Scientist: The target is a DUF1918 domain-containing protein from Nocardia, or possibly one domain of it: MPSRRSAKNSLSDSDIRQLAAAVDAGRSPTVWFTADAVGIEEGRSGKVVAVADPGEPDFLHVRPAGSGDTLAFSPTELTLTRPRRNPPRASR

The starting binder is a nanobody, numbered sequentially along its chain: QVQLVEYGGGSVQAGGYLRLSCVASGSTSSINLMGWYRQAPGKERELVASIYSSGSTYYADSVKGRFTISRDNAKNTVYLQMNSLKPEDTAVYYCAALSRGEERSIYWGQGTQVTVSS

Predicted structure:
């Protein structure tokens, strides 16, 4: 059977360990939202505030750019790969 | 769809304690995570503690060892026991509930003031 892939460059286990270490060191590392992120525009950045127990769904606590709120996300919704270029804002 | 009401704020001297509670009502079955945030004057709102429906917890470093989050699932209530309070803990404390339904939603209480005087 063909394997099903998550969003390109979503967080690997190694990435999660790096993020947890950075948070433990008092940093708020930057991540970006993937196409799999629900309710958040793909390519928006966010700051990782906490990494909870990986046994929980949505264990990555991230404050999206432009938001005052910290929300919880799964690894498939996030990437360490900065988008190469933001498209111009379309009129809505 | 979800209403959150905080109780238990107030004023105490440094070194004192308070216990906050947050009662959730409405469409609570999809809530998988509840927590406490706080916002001091001139600062951004920050996560203080959170608890999953499984009972797993998270604490910000600034409160570890002093604050304890717990929940009573039968009452849809989350508690924050705050011990060894410091003036730096002075803030409006907000309860939040996150649901993961078809669209991710966050619900907020109206906040309760905690004031710690030196």
């Amino acid at each position: 059977m063909p394997s099903r892939r998550s969003a390109k460059n979503s967080l690997s286990d190694s990435d999660i360990r790096q993020l947890a270490a950075a948070v433990d060191a008092g940093r708020s590392p930057t991540v970006w939202f993937t196409a799999d992120a629900v309710g958040i525009e793909e390519g928006r950045s966010g700051k990782v505030v906490a990494v909870a127990d990986p046994g929980e769904p949505d264990f990555l606590h991230v404050r999206p750019a432009g938001s005052g709120d910290t929300l919880a996300f799964s690894p498939t919704e996030l990437t360490l790969t900065r988008p190469r270029r933001n498209p111009p804002r379309a009129s809505r | 769809q979800v209403q959150l009401v905080e109780y238990g704020g107030g004023s105490v001297q440094a070194g004192g304690y308070l216990r906050l509670s947050c009662v959730a009502s409405g469409s609570t079955s999809s809530i998988n995570l509840m927590g406490w945030y706080r916002q001091a004057p001139g600062k951004e709102r920050e996560l203080v503690a959170s608890i999953y429906s499984s009972g797993s917890t998270y604490y910000a470093d600034s409160v570890k060892g002093r604050f304890t989050i717990s929940r009573d699932n039968a009452k849809n209530t989350v508690y924050l026991q705050m011990n060894s309070l410091k003036p730096e803990d002075t803030a409006v404390y907000y309860c939040a509930a996150l649901s993961r339904g078809e669209e991710r939603s966050i619900y907020w209480g109206q906040g309760t003031q905690v004031t710690v005087s030196s």

How does it sit?

Colleague: Its framework takes part directly: Glu44 and Arg45 form salt bridges with target Arg63 and Asp69, while Tyr37, Leu47 and Trp108 lie against target Thr70, His61 and Asp69. CDR2 covers target Ala50, Ala52 and Glu56. CDR3 rests on target Leu71 and pairs two arginines with target Asp58 and Glu77. These structures, and all the binding changes, are computed predictions rather than observations.

Scientist: With that design as the template, what does Tyr58His+Glu102Asn do?

Colleague: It comes out behind in the prediction. Binder Tyr58 lies against target Ala50, while Glu102 in CDR3 only grazes target Val38. A more polar ring may suit the alanine less well, but the variant has no reliable placement, and the two swaps can't be separated.

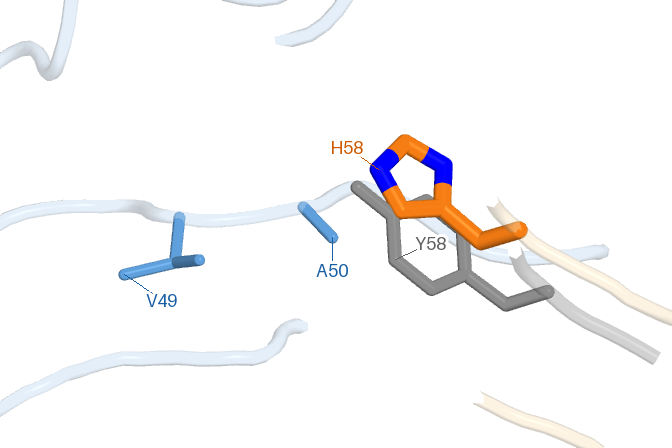
Tyr58His, with the old side chain gray, the new one orange, and target Val49 and Ala50 blue. Only one of the repeated predictions is pictured each time, with dashes for its possible hydrogen bonds; the text counts only contacts that most of the models share.

Scientist: What about Ser50Asn?

Colleague: Predicted binding is weaker. This CDR2 serine just brushes target His61. Where the asparagine would sit is uncertain, though there may be little room for a larger side chain.

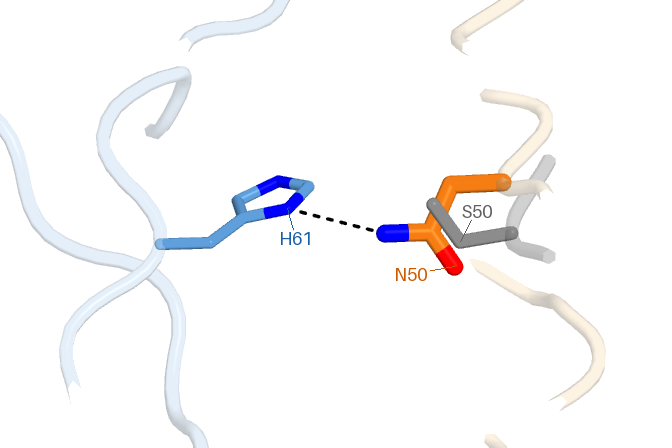
Ser50Asn beside target His61.

Scientist: And Leu33Ile+Tyr52Pro?

Colleague: The pair falls behind in the prediction. Binder Tyr52 lies against target Ala52 and Glu56, and hydrogen-bonds to His61 and the Asp58 backbone. Leu33, in CDR1, only skims target His61 and Ala72. Proline lacks the aromatic ring and hydroxyl and restricts the backbone, a plausible cost, but neither swap is isolated and the new contacts are unclear.

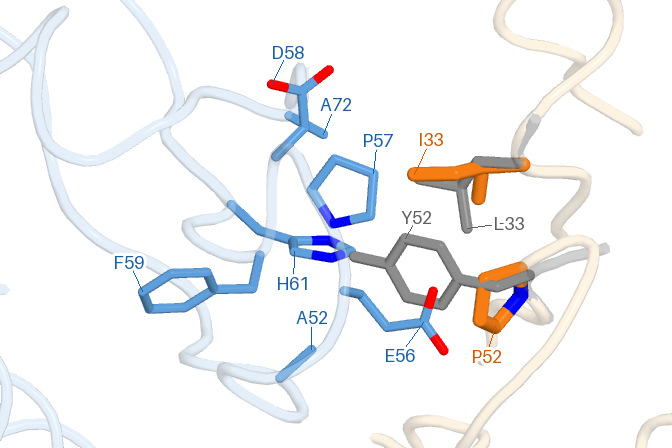
Leu33Ile+Tyr52Pro overlaid on the template's pose, near target Ala52, Glu56, Asp58, His61 and Ala72.

Scientist: How does Leu98Ile+Glu102Tyr fare?

Colleague: Its predicted binding is weaker. Binder Leu98 makes a hydrophobic contact with target Leu71, which isoleucine, branching nearer the backbone, might fit differently. The bulky tyrosine near target Val38 could also be responsible, and there is no trustworthy structure to consult.

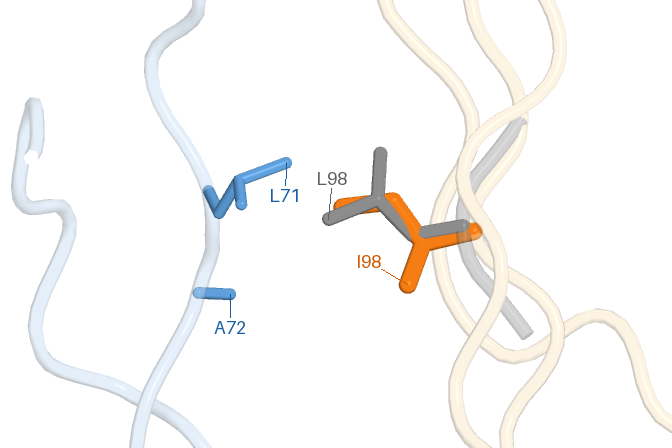
Leu98Ile overlaid on the template's pose, with target Leu71 and Ala72.

Scientist: What happens with Ile106Val?

Colleague: It comes out ahead in the prediction and becomes the template. This CDR3 position rests against target Leu71 both before and after. Valine keeps the hydrophobic contact with one carbon fewer and may fit more comfortably, but the contacts alone don't explain the gain.

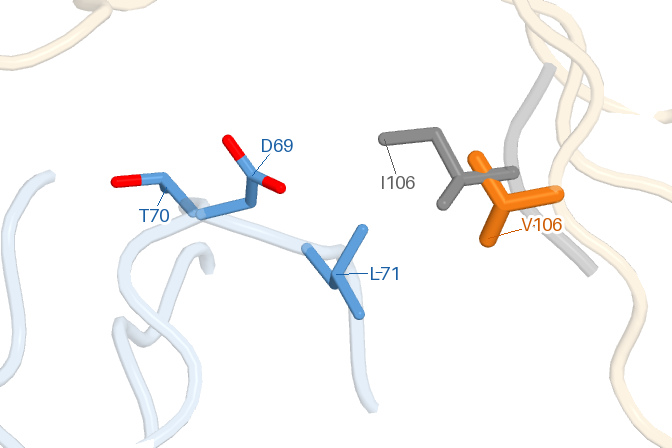
Ile106Val beside target Asp69, Thr70 and Leu71.

Scientist: And Ser56Asp?

Colleague: Predicted binding weakens. Binder Ser56 sits against target Glu56 and hydrogen-bonds to it. Aspartate would replace a hydrogen-bond donor with a negative charge next to another, so repulsion is a reasonable inference, although the variant's position is unsettled.

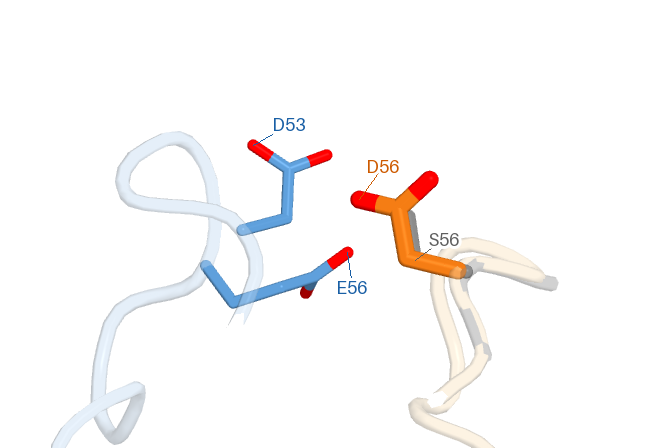
Ser56Asp overlaid on the template's pose, with target Asp53 and Glu56.

Scientist: What does Ser50Asn+Leu98Glu give?

Colleague: Far weaker predicted binding, with no dependable arrangement on the target. In this template, binder Leu98 lies against target Ala72, whose methyl group offers a charged glutamate no partner. Ser50Asn, near target His61, was already unfavorable on the earlier template, so the larger drop suggests that the glutamate adds a cost.

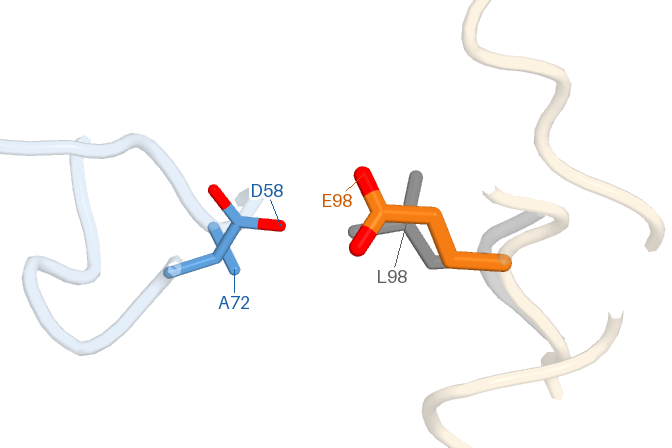
Leu98Glu overlaid on the template's pose, with target Asp58 and Ala72.

Scientist: How about Ser50Arg?

Colleague: That lands far behind in the prediction. A long, charged side chain replaces the serine that hardly reaches target His61. Its contacts can't be assigned, but together with the asparagine result, this suggests a tight space that favors a small residue.

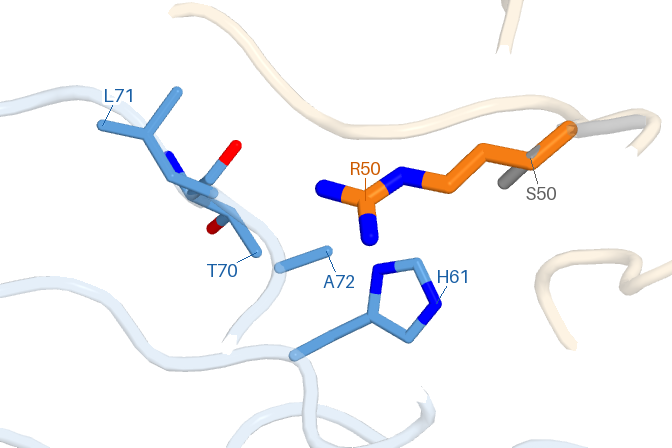
Ser50Arg overlaid on the template's pose, with target His61, Thr70, Leu71 and Ala72.

Scientist: And Leu33Phe?

Colleague: Predicted binding is much weaker. Binder Leu33 has only glancing contact with target His61 and Ala72, yet with phenylalanine the nanobody can't be placed reliably. The rigid ring may crowd the interface or nearby loops. Light contact need not mean spare room.

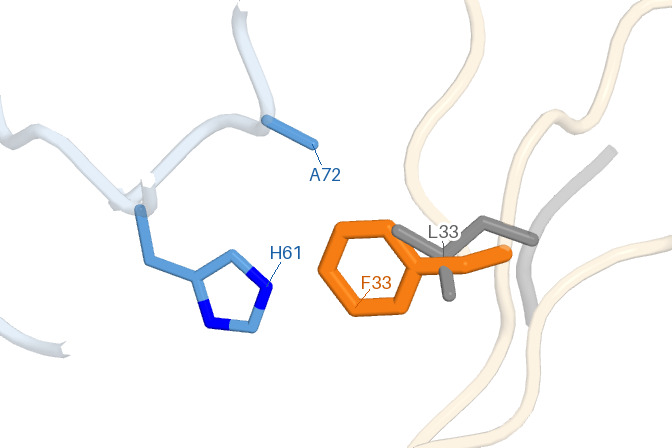
Leu33Phe beside target His61 and Ala72.

Scientist: What about Tyr58Val?

Colleague: It comes out far ahead in the prediction, and the template now carries it along with Ile106Val. Where tyrosine lay against target Ala50, valine meets target Ala52 and His61. Elsewhere, binder Arg45 gains a backbone hydrogen bond with target Arg63, and binder Leu98 and Arg104 gain contact with target Leu71, though binder Ser56 loses its hydrogen bond to target Glu56. A compact, nonpolar side chain may let the whole face settle better than a ring does.

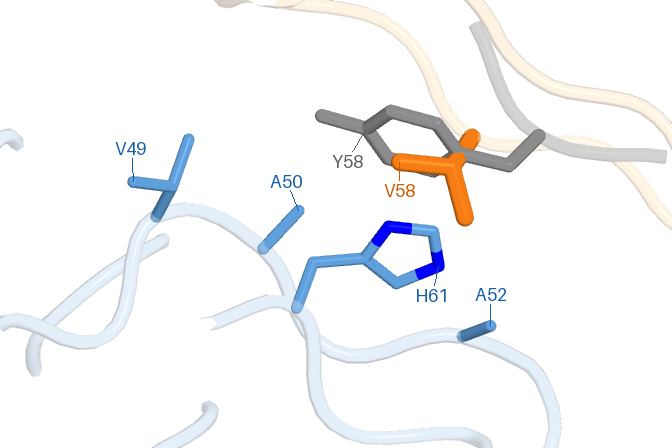
Tyr58Val among target Val49, Ala50, Ala52 and His61.

Scientist: How does Ser54Phe+Ser56Gly do?

Colleague: The prediction puts it far behind. Both binder serines engage target Glu56, Ser54 by a hydrogen bond and Ser56 by close contact. The swaps remove both hydroxyls, adding bulk at one site and flexibility at the other. That probably leaves the glutamate poorly accommodated, but the geometry is uncertain and either swap could dominate.

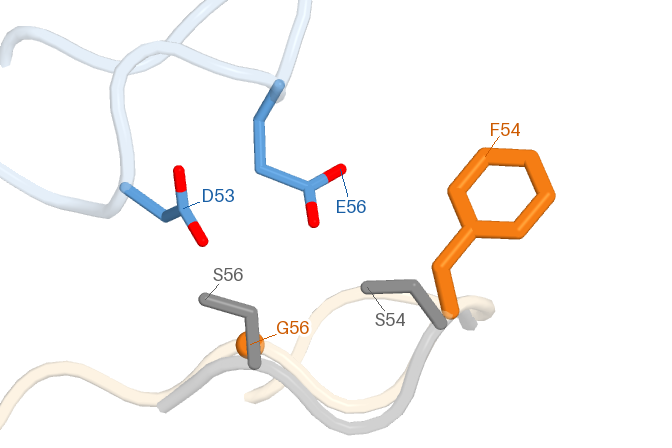
Ser54Phe+Ser56Gly overlaid on the template's pose, with target Asp53 and Glu56.

Scientist: And Glu103Arg?

Colleague: Predicted binding is about the same, so the template stays. Either side chain at this CDR3 position merely grazes target Val38, which may be why even reversing the charge matters little.

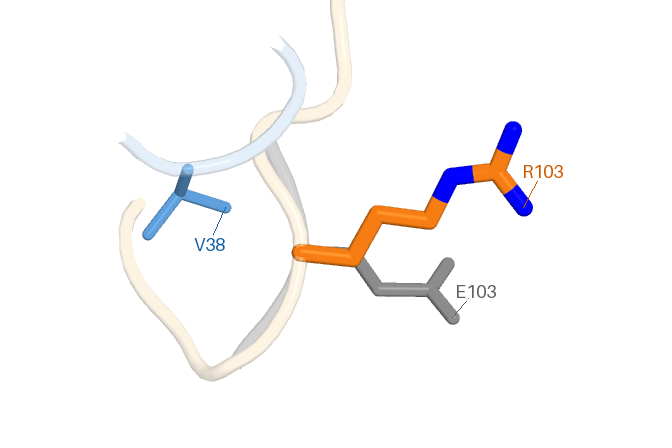
Glu103Arg near target Val38.

Scientist: What comes of Val58Ile+Leu98Ile?

Colleague: It comes out behind in the prediction. Binder residue 58 keeps target Ala52 but trades His61 for Ala50, while binder residue 98 moves from target Leu71 to Ala72. Target Leu71 also loses binder Arg104 and gains Val106, and binder Tyr52 picks up target Pro57. Side-chain shape seems to matter even among similar hydrophobic residues, though neither swap can be blamed alone.

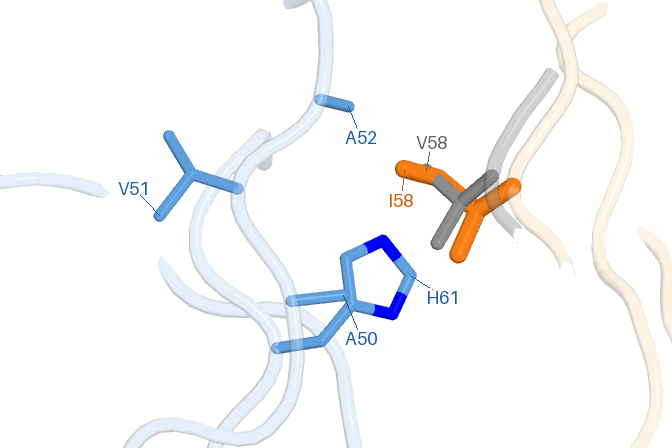
Val58Ile among target Ala50, Val51, Ala52 and His61.

Scientist: And Ser53Arg+Arg100Lys?

Colleague: Predicted binding is stronger, and both swaps join the template. Binder Arg100 forms salt bridges with target Asp58 and Glu77. Lysine keeps both and also nestles against those residues and target Val38, although binder Arg104 loses contact with target Leu71. Binder residue 53 has no consistent contact before or after. The slimmer lysine may fit better, but Arg53 adds positive charge that could help near an acidic surface, so the credit stays with the pair.

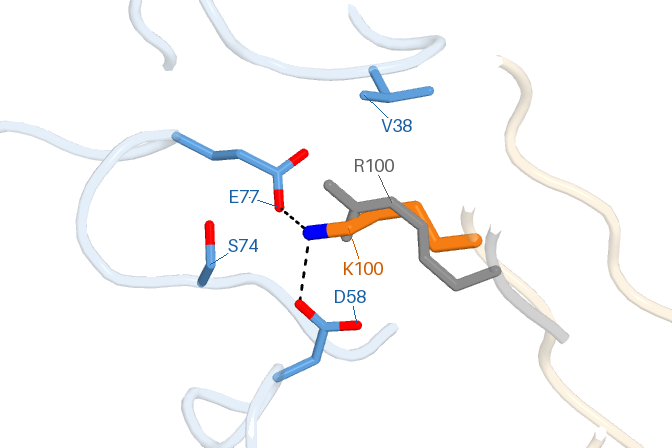
Arg100Lys with target Val38, Asp58, Ser74 and Glu77.

Scientist: What does Tyr52Ser+Lys100Thr do?

Colleague: It drops far behind in the prediction, with no clear binding arrangement. Binder Tyr52 covers target Ala52, Glu56 and Asp58 and hydrogen-bonds to the Asp58 backbone, a span serine is unlikely to match. Neutral threonine can't replace the lysine's salt bridges to target Asp58 and Glu77. Either loss, or both, could explain the result.

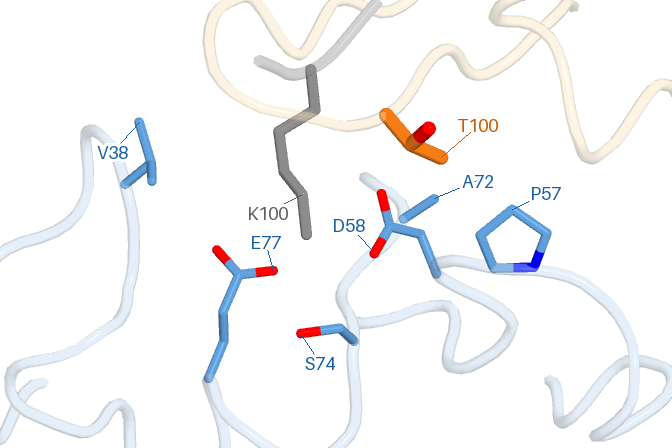
Lys100Thr with nearby target residues including Val38, Asp58 and Glu77.

Scientist: How about Gly101Phe?

Colleague: The prediction is essentially unchanged, and the template keeps glycine. That CDR3 residue only brushes target Val38, and phenylalanine finds no lasting contact, so the ring may point into solvent. Binder Lys100 loses its close packing against target Asp58 at no evident cost.

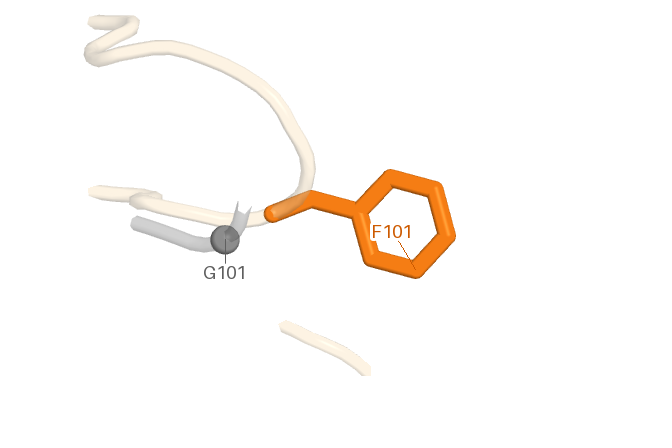
Gly101Phe, with no target residue close enough to be drawn.

Scientist: Which design is best overall?

Colleague: The one carrying Ser53Arg+Tyr58Val+Arg100Lys+Ile106Val. Its predicted binding is far stronger than the starting design's, and its interface is modelled with confidence. Its sequence is: QVQLVEYGGGSVQAGGYLRLSCVASGSTSSINLMGWYRQAPGKERELVASIYRSGSTVYADSVKGRFTISRDNAKNTVYLQMNSLKPEDTAVYYCAALSKGEERSVYWGQGTQVTVSS

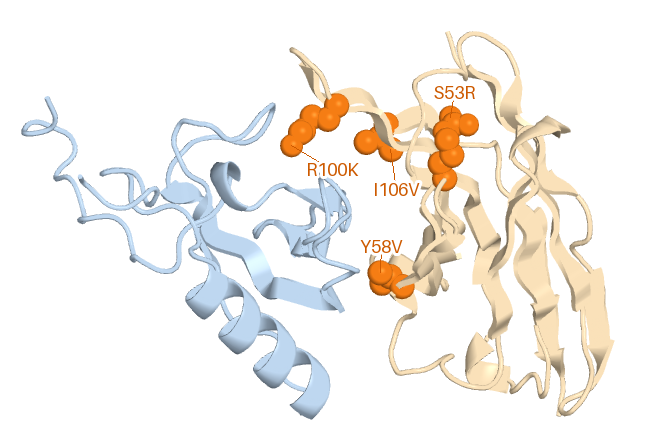
The whole final complex, with the target pale blue, the binder pale orange and the side chains that differ from the start as orange spheres.

Scientist: So what does this target want from a binder?

Colleague: The predictions favor closely fitted nonpolar contacts alongside matched charges. On the binder, that means compact Val58 against target Ala52 and His61, and aliphatic Leu98 and Val106 against target Leu71. In CDR3, positive Lys100 pairs with target Asp58 and Glu77, while Arg104 pairs with Glu77 and hydrogen-bonds to the target backbone at Val38 and Ala72. CDR2 supplies the broad ring of Tyr52 and small hydrogen-bond donors, Ser54 and Ser56, for target Glu56. Framework Tyr37, Glu44, Arg45, Leu47 and Trp108 also carry the interface, though no variant tests them.

The predictions argue against enlarging binder Ser50, putting a bulky ring at 33, or placing an acid at 56 and probably at 98. Variants that strip Tyr52, both serines at 54 and 56, or the charge at 100, or that put isoleucine at 98, also fall behind, although that evidence comes from paired swaps. Binder positions 101 and 103 appear tolerant, with no predicted gain from the swaps tried there.